# A nanobody against a ladderlectin-like protein

The target is ladderlectin-like isoform X1, a protein from fishes of the Poeciliinae.

Target sequence: MKTLTLLFCAFLALNQAAVVPERQDENLENAEVLQPEAGDAVPNEDLEVMTVQSCSWGWSLFNGRCYRYFSAYRTWAQAEKNCLTMQANLASIHSYEEYEFIHRLILDSVNSHVETWIGGTNAQESSVWLWSDGSNFLDANWCPGQPYSGNRCATMNYLVNGCWRSYPCTNTRPYVCVKRN

Starting nanobody (VHH, 125 residues): EVQLVESGGGLVQPGGSLRLSCAASGFTISDYRMAWFRQAPGKEREGVSGINLRLGSAYYADSVKGRFTISSDNAKNTVYLQMNSLRPEDTAVYYCARGKRPRGEPGLISEWGYWGKGTLVTVSS

This is the structural model for those sequences.
Amino acid sequence: MKTLTLLFCAFLALNQAAVVPERQDENLENAEVLQPEAGDAVPNEDLEVMTVQSCSWGWSLFNGRCYRYFSAYRTWAQAEKNCLTMQANLASIHSYEEYEFIHRLILDSVNSHVETWIGGTNAQESSVWLWSDGSNFLDANWCPGQPYSGNRCATMNYLVNGCWRSYPCTNTRPYVCVKRN
Amino acid sequence: EVQLVESGGGLVQPGGSLRLSCAASGFTISDYRMAWFRQAPGKEREGVSGINLRLGSAYYADSVKGRFTISSDNAKNTVYLQMNSLRPEDTAVYYCARGKRPRGEPGLISEWGYWGKGTLVTVSS
Repeated sequence: MKTLTLLFCAFLALNQAAVVPERQDENLENAEVLQPEAGDAVPNEDLEVMTVQSCSWGWSLFNGRCYRYFSAYRTWAQAEKNCLTMQANLASIHSYEEYEFIHRLILDSVNSHVETWIGGTNAQESSVWLWSDGSNFLDANWCPGQPYSGNRCATMNYLVNGCWRSYPCTNTRPYVCVKRN
Repeated sequence: EVQLVESGGGLVQPGGSLRLSCAASGFTISDYRMAWFRQAPGKEREGVSGINLRLGSAYYADSVKGRFTISSDNAKNTVYLQMNSLRPEDTAVYYCARGKRPRGEPGLISEWGYWGKGTLVTVSS
């Protein structure tokens, strides 16, 4: 079976290319995205051939990006610096499917919904949220009552459904890094 | 009893291909993290490729990306490693491994608790 077994989800807001076992739901087909990357070991037929996106050891692929959970407790800046040593940043989140993937990644990494640093911060100006990787901070999944006022950093999994809160940047939490594959 | 039995190793010329198989018993592979490691003489055991069926994700050491592909056949409870474009530095004993727990951080070797006996792959002219 060599024609597209790997299912993708296309319909969420951004351009996705999902990669999921397909048993569960189907909204992924994604479709497409487009730019397949090289890195293939697939037999060369039509469809698969163009691209096999893959991640380094210990990283998990979703939609063209590689993610990794780290259980070490670090301040937000120390966590970002650690991600940078691996050519990554604290995770930015740009779609519902991406948030769902990271939510499942955390659960799969530690078997619980641990509150976890992501790359958002308003530490420079409290009314302005930015992603540390420089991507545009547009949509957020704040928990009810969040973000709290003040100069802070974002976590996800403040509640078990994965929603976010603002949290003092000098407290320590585990974290998720993201990079392009 | 958890058992992992590797097969498919052998001698192959540079540029050639081999497919390793890991037949698992005593557990269901989709409930755990599965991976291939390798150890060359005089070197530490290193991760080669892993697969997380819950996330639908596969990952690879940088030295093998683009040449090796991990896959599984859940009905046969078997994980495979297709190795293409083999190089002399791929010579090693290859081990199949399962995580100690259904979930855990895949990058730490201490999180891998069950190992097969290994299958030797030799790439030489």

Numbering is sequential along each chain and follows no antibody scheme. The site on the target includes a loop from S54 to W59, strand residues such as S60, L61 and Y69, and a helix bearing F101, L105 and D108. The nanobody starts with CDR1 and framework residues against the loop, while CDR2 and CDR3 reach across to the helix.

All structures and effects here are computed, not measured, with each effect obtained by comparing predicted interfaces. Every step makes replacements in the template, the best design so far, and is judged against it.

## CDR2 and CDR3 along the strands and helix

Step 1 makes S57->R and E105->S, and the design ranks far worse. In the template, binder S57 lies against target S60 and hydrogen-bonds to the L61 backbone, while binder E105 rests on target Y69 and hydrogen-bonds to S71. The variant cannot be placed reliably. Arginine may crowd the first site and serine fall short of the second.

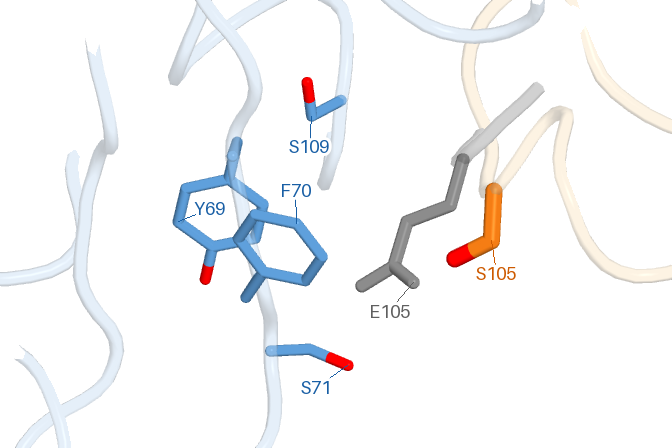
E105->S overlaid on the template pose, with the old side chain gray, the new one orange, and target Y69, F70, S71 and S109 blue. Here and below, any dashes link polar atoms that lie close in one sampled model; the text goes by what most predictions agree on, which may be fewer bonds.

In step 2, R54->M, S57->R and G107->R are expected to reduce affinity sharply. Methionine cannot make the salt bridge from binder R54 to target D108, and two small interface residues become long and charged. With no dependable model of the complex, their shares are unclear.

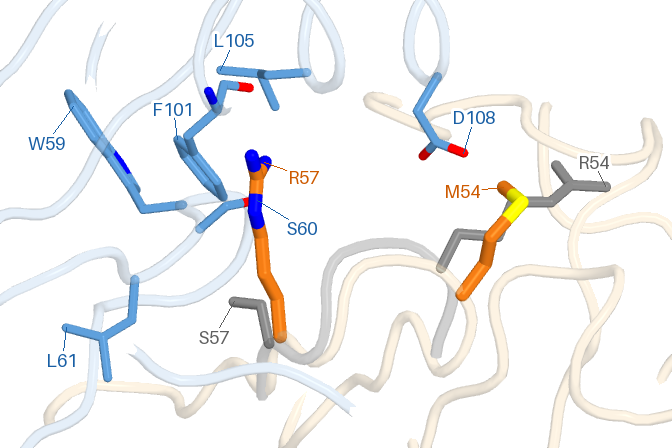
S57->R and R54->M overlaid on the template pose, near target S60, L61, F101 and D108.

With N52->Y and R54->Y in step 3, the modelled interaction gets much weaker. Both original residues engage target D108, the asparagine by a hydrogen bond and the arginine by its charge. The new geometry is uncertain, but bulky rings probably suit this carboxylate less well.

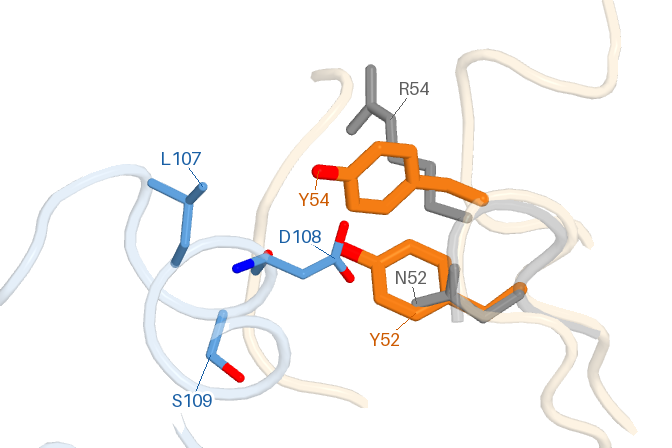
R54->Y and N52->Y overlaid on the template pose, beside target L107, D108 and S109.

Step 4 pairs S57->V with P106->S and ranks much worse. Valine has no hydroxyl to offer the backbone of target L61, and serine gives up the rigid proline ring that sits on target G58. Either loss could explain why the prediction fails to settle.

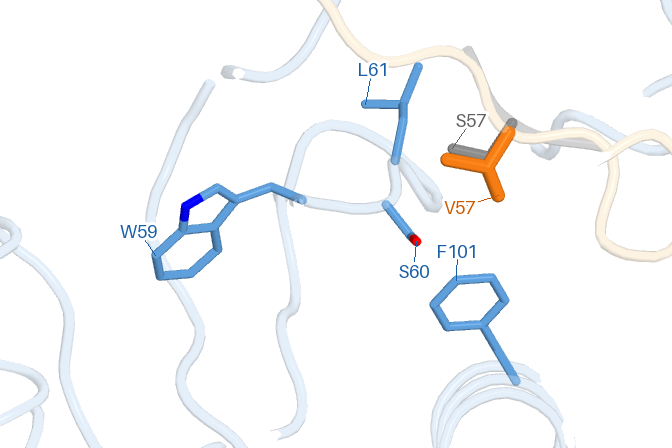
S57->V overlaid on the template pose, with target W59, S60, L61 and F101.

Step 5 introduces Y59->M, R103->K and E105->N, and the modelled interaction gets weaker. Binder M59 keeps the tyrosine's contact with target W57 but loses G58. Binder R103 forms a salt bridge to target D108 and a hydrogen bond to N111, whereas the lysine merely leans on D108, close to the like charge of target R104. Binder N105 leaves target Y69 and S71 for S109.

The nanobody also shifts, gaining a backbone hydrogen bond from its A58 to target C55, while its N52 and R54 lose their bonds to target D108. The disruption around that aspartate is a plausible cause.

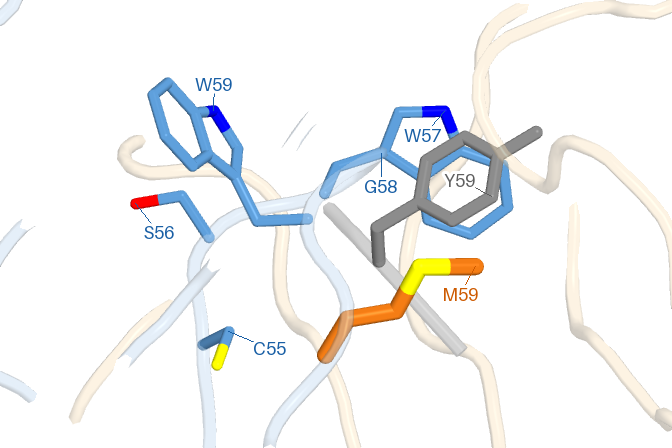
Y59->M against the target loop from C55 to W59.

Step 6, combining G50->D, S57->V and R103->K, is expected to reduce affinity greatly. Binder G50 only grazes target W57, so aspartate would bring a charge beside that ring, while the hydroxyl at binder 57 and the guanidinium at 103 disappear. No trustworthy arrangement emerges to distinguish these effects.

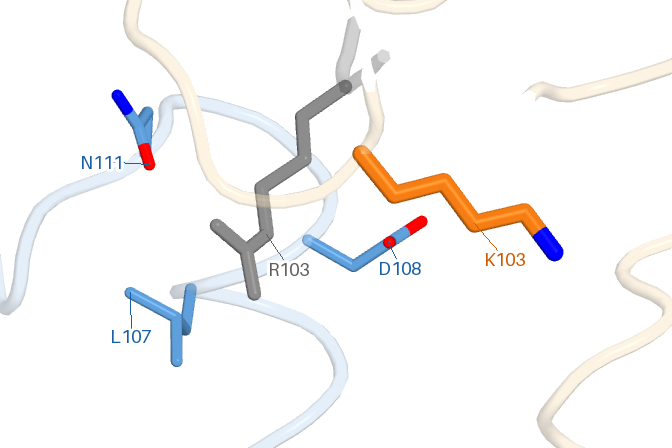
R103->K overlaid on the template pose, with target L107, D108 and N111.

After R54->H, L55->F and G56->W in step 7, the design ranks far worse. Binder L55 nestles against F101, R104 and L105 of the target helix, binder R54 pairs with D108, and binder G56 has no consistent partner. A row of aromatics may not fit this turn, although the model is too uncertain to show it.

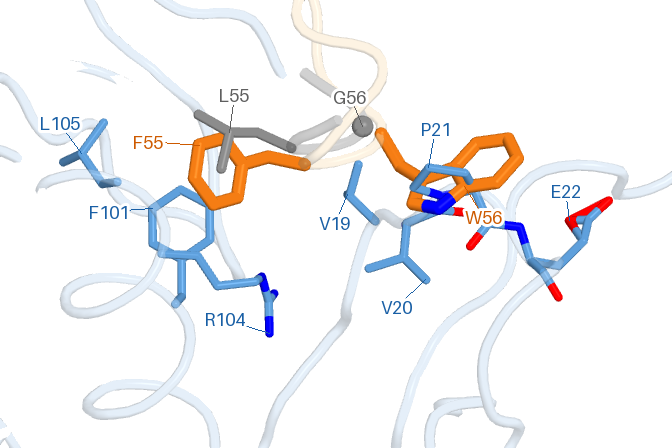
L55->F and G56->W overlaid on the template pose, with target V19 to E22, F101, R104 and L105.

## The glycines facing target W57

Step 8 makes G107->L alone, and the modelled interaction becomes far weaker. The binder glycine lightly brushes target W57, G58 and R68, and the leucine variant has no well-defined placement. The position probably lacks room for a side chain, or needs a backbone shape that glycine adopts easily.

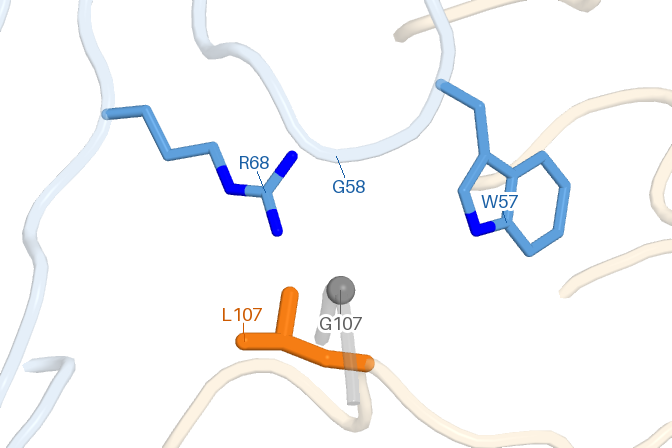
G107->L with target W57, G58 and R68.

G50->K, the only replacement in step 9, ranks much worse. The glycine sits at the edge of target W57, whose ring is also met by binder A35, F37 and Y59. The variant's contacts are unresolved, but lysine would plausibly take space the tryptophan needs.

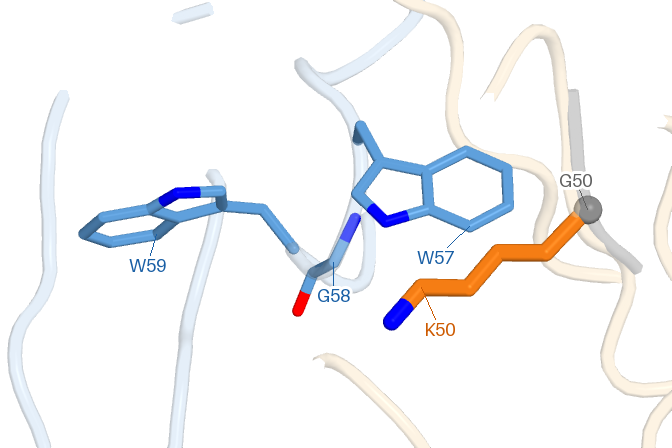
G50->K overlaid on the template pose, beside target W57, G58 and W59.

For G107->W in step 10, a large reduction in affinity is expected. An indole might seem a good partner for target W57 or R68, yet no credible complex results. As with leucine, the likely problem is bulk or lost backbone freedom.

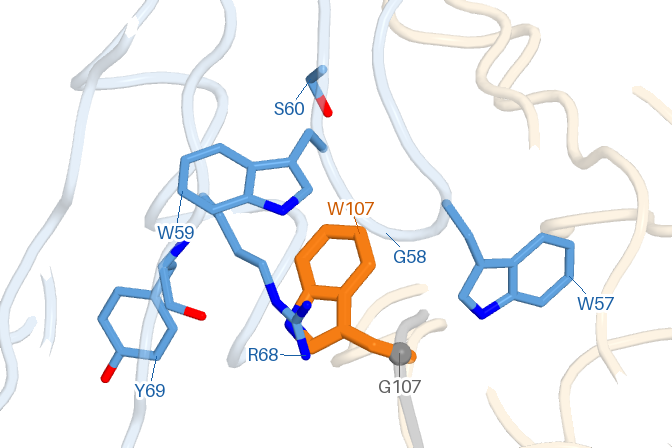
G107->W overlaid on the template pose, with target W57 to S60, R68 and Y69.

Step 11 brings G50->F, N52->Y and P102->S, which greatly weaken the modelled interaction. Phenylalanine may crowd target W57, and tyrosine replaces the amide that bonds to target D108, a residue binder P102 only skims. Without a reliable structure, this remains an inference.

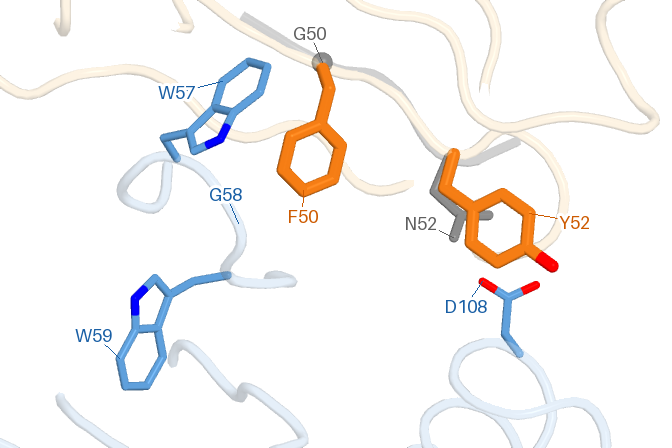
N52->Y and G50->F overlaid on the template pose, with target W57, G58, W59 and D108.

## Around target D108 and across to the loop

N52->L, A58->S and G104->N make up step 12, which ranks far worse. Leucine cannot keep the asparagine's hydrogen bond to target D108. Binder G104 bonds to D108 backbone to backbone, a geometry that a side chain might disturb, while binder A58 has only marginal contact with target C55. Where the variant would sit is unclear.

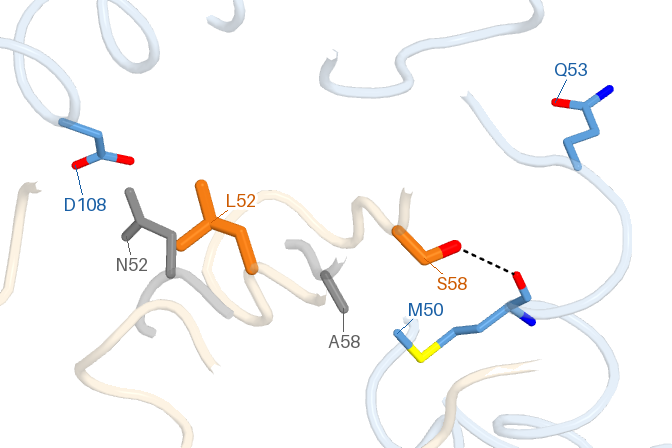
A58->S and N52->L with target M50, Q53 and D108.

Step 13 makes R33->H in CDR1, and the modelled interaction gets stronger. The arginine has no persistent target contact, and the histidine just reaches target D108. The nanobody shifts, and its P106 comes off target G58. These contacts explain little, though the shorter side chain may let the loops settle differently. This design becomes the template.

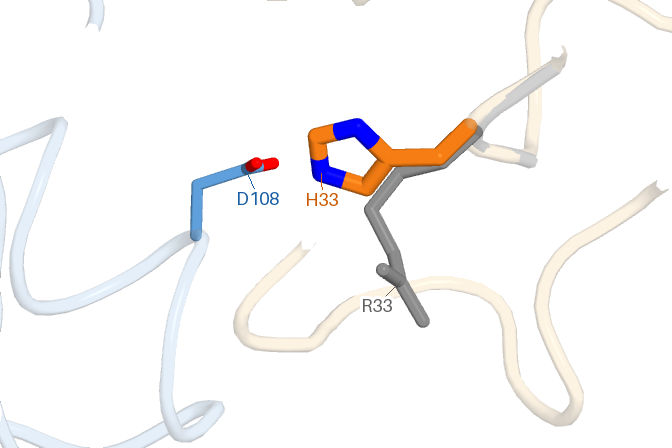
R33->H beside target D108, with the old binder superposed on the new pose.

In step 14, Y59->N and R103->K are expected to reduce affinity severely. In the new template, binder Y59 covers target W57 and G58, and binder R103 lies along target L107, D108 and N111, hydrogen-bonding to the L107 backbone. The prediction finds no convincing fit, perhaps because asparagine offers less surface and lysine lacks the flat guanidinium.

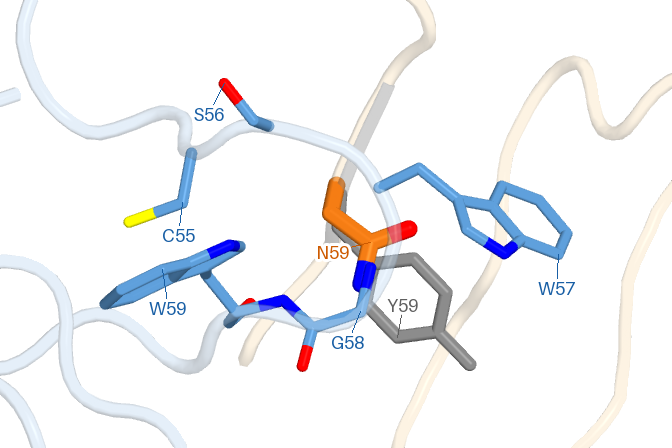
Y59->N overlaid on the template pose, against target C55 to W59.

With N52->R, S57->T and P102->G, step 15 ranks better. Where the asparagine hydrogen-bonds to target D108, binder R52 forms a salt bridge, lies against target L105 and hydrogen-bonds to S60. Binder T57 preserves the serine's contacts with target S60 and L61, and binder G102 comes within grazing distance of target S109 to N111.

As the pose shifts, binder Y59 meets target W59, and binder R103 and E105 gain hydrogen bonds to the backbones of target S109 and S71, respectively. Binder R54 loses its salt bridge, and R103 its packing against target L107 and D108. R52 is an attractive explanation, but no variant isolates it. All three replacements join H33 in the template.

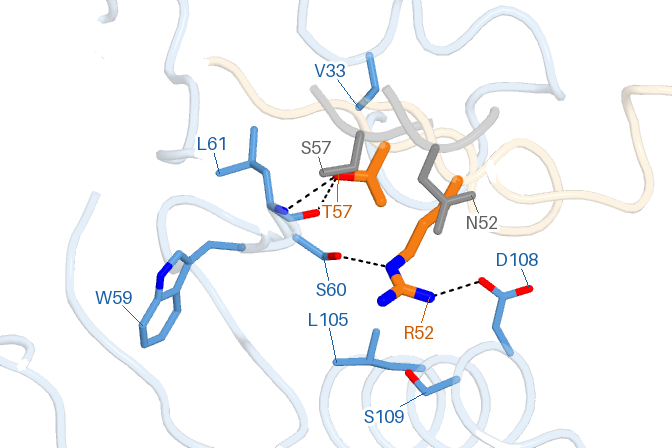
S57->T and N52->R with target S60, L61, L105, D108 and S109.

## The CDR3 rim and the aromatic contacts

Step 16, G99->N with L108->Y, is expected to enhance affinity. Binder position 99 has no stable target contact before or after. The leucine at binder 108 has none either, while the tyrosine lightly meets target R68 and F70. Such slight contact hardly accounts for the result, and since the pose is different, the effect may come through the shape of CDR3. Both replacements are carried forward.

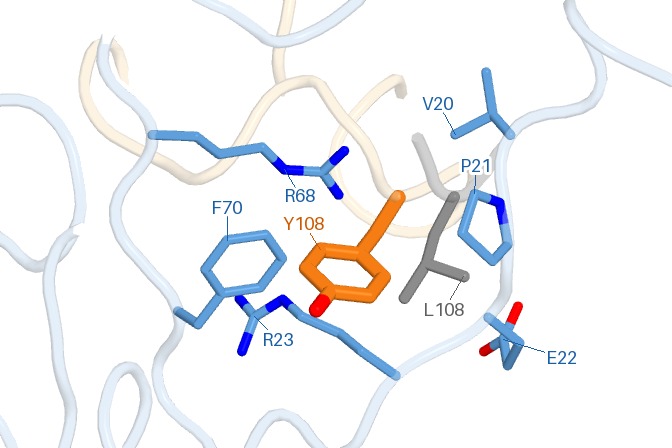
L108->Y with target V20 to R23, R68 and F70, the old binder superposed on the new pose.

Step 17 makes Y59->K, and the design ranks far worse. The tyrosine lies against target W57 and G58, and with lysine the complex is no longer well defined. A flexible, charged chain is probably a poor substitute for a broad ring, consistent with the methionine and asparagine variants. The template keeps Y59.

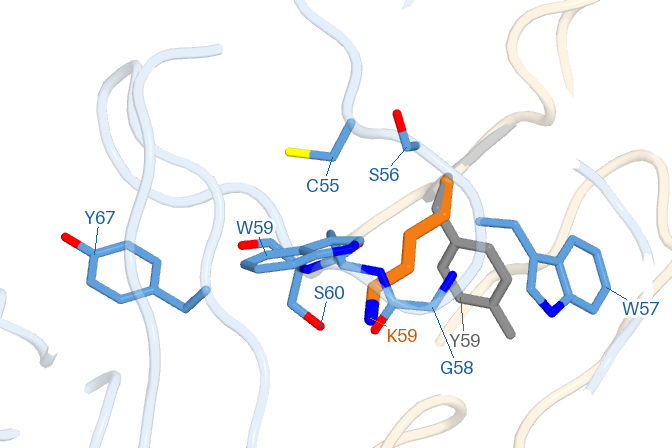
Y59->K overlaid on the template pose, with target C55 to S60 and Y67.

## The whole interface

The best design is that of step 16, carrying R33->H, N52->R, S57->T, G99->N, P102->G and L108->Y. It ranks far better than the start, and its interface is predicted with confidence.

Final sequence: EVQLVESGGGLVQPGGSLRLSCAASGFTISDYHMAWFRQAPGKEREGVSGIRLRLGTAYYADSVKGRFTISSDNAKNTVYLQMNSLRPEDTAVYYCARNKRGRGEPGYISEWGYWGKGTLVTVSS

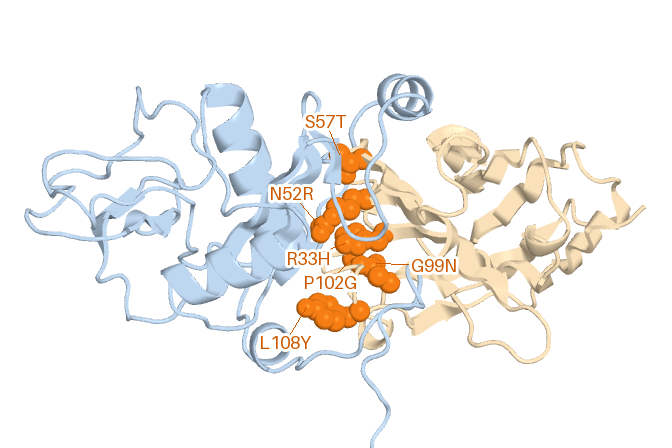
The final complex, with the target pale blue, the binder pale orange and side chains that differ from the start as orange spheres.

At the target helix, the predictions favor surrounding D108 with hydrogen-bond donors and positive charge. Binder R52 and R103 form salt bridges to it, H33 adds a hydrogen bond, and G104 pairs with its backbone, while binder L55 supplies aliphatic packing along the helix.

At the target loop, they favor an aromatic enclosure for W57, built from binder F37, Y59 and W112 with the small A35. Binder Y60 pairs with the loop's backbone, and binder D62 and K65 hydrogen-bond to target S56. Along the strands, the better designs keep a small hydroxyl residue at binder 57, facing target S60, and glutamate at binder 105, facing target Y69 and S71.

The clearest things to avoid, each shown by single replacements, are large side chains at binder G50 or G107 and lysine in place of Y59. Tyrosine or leucine at binder 52, valine or arginine at 57, and lysine at 103 also look unfavorable, but that evidence comes only from combined replacements.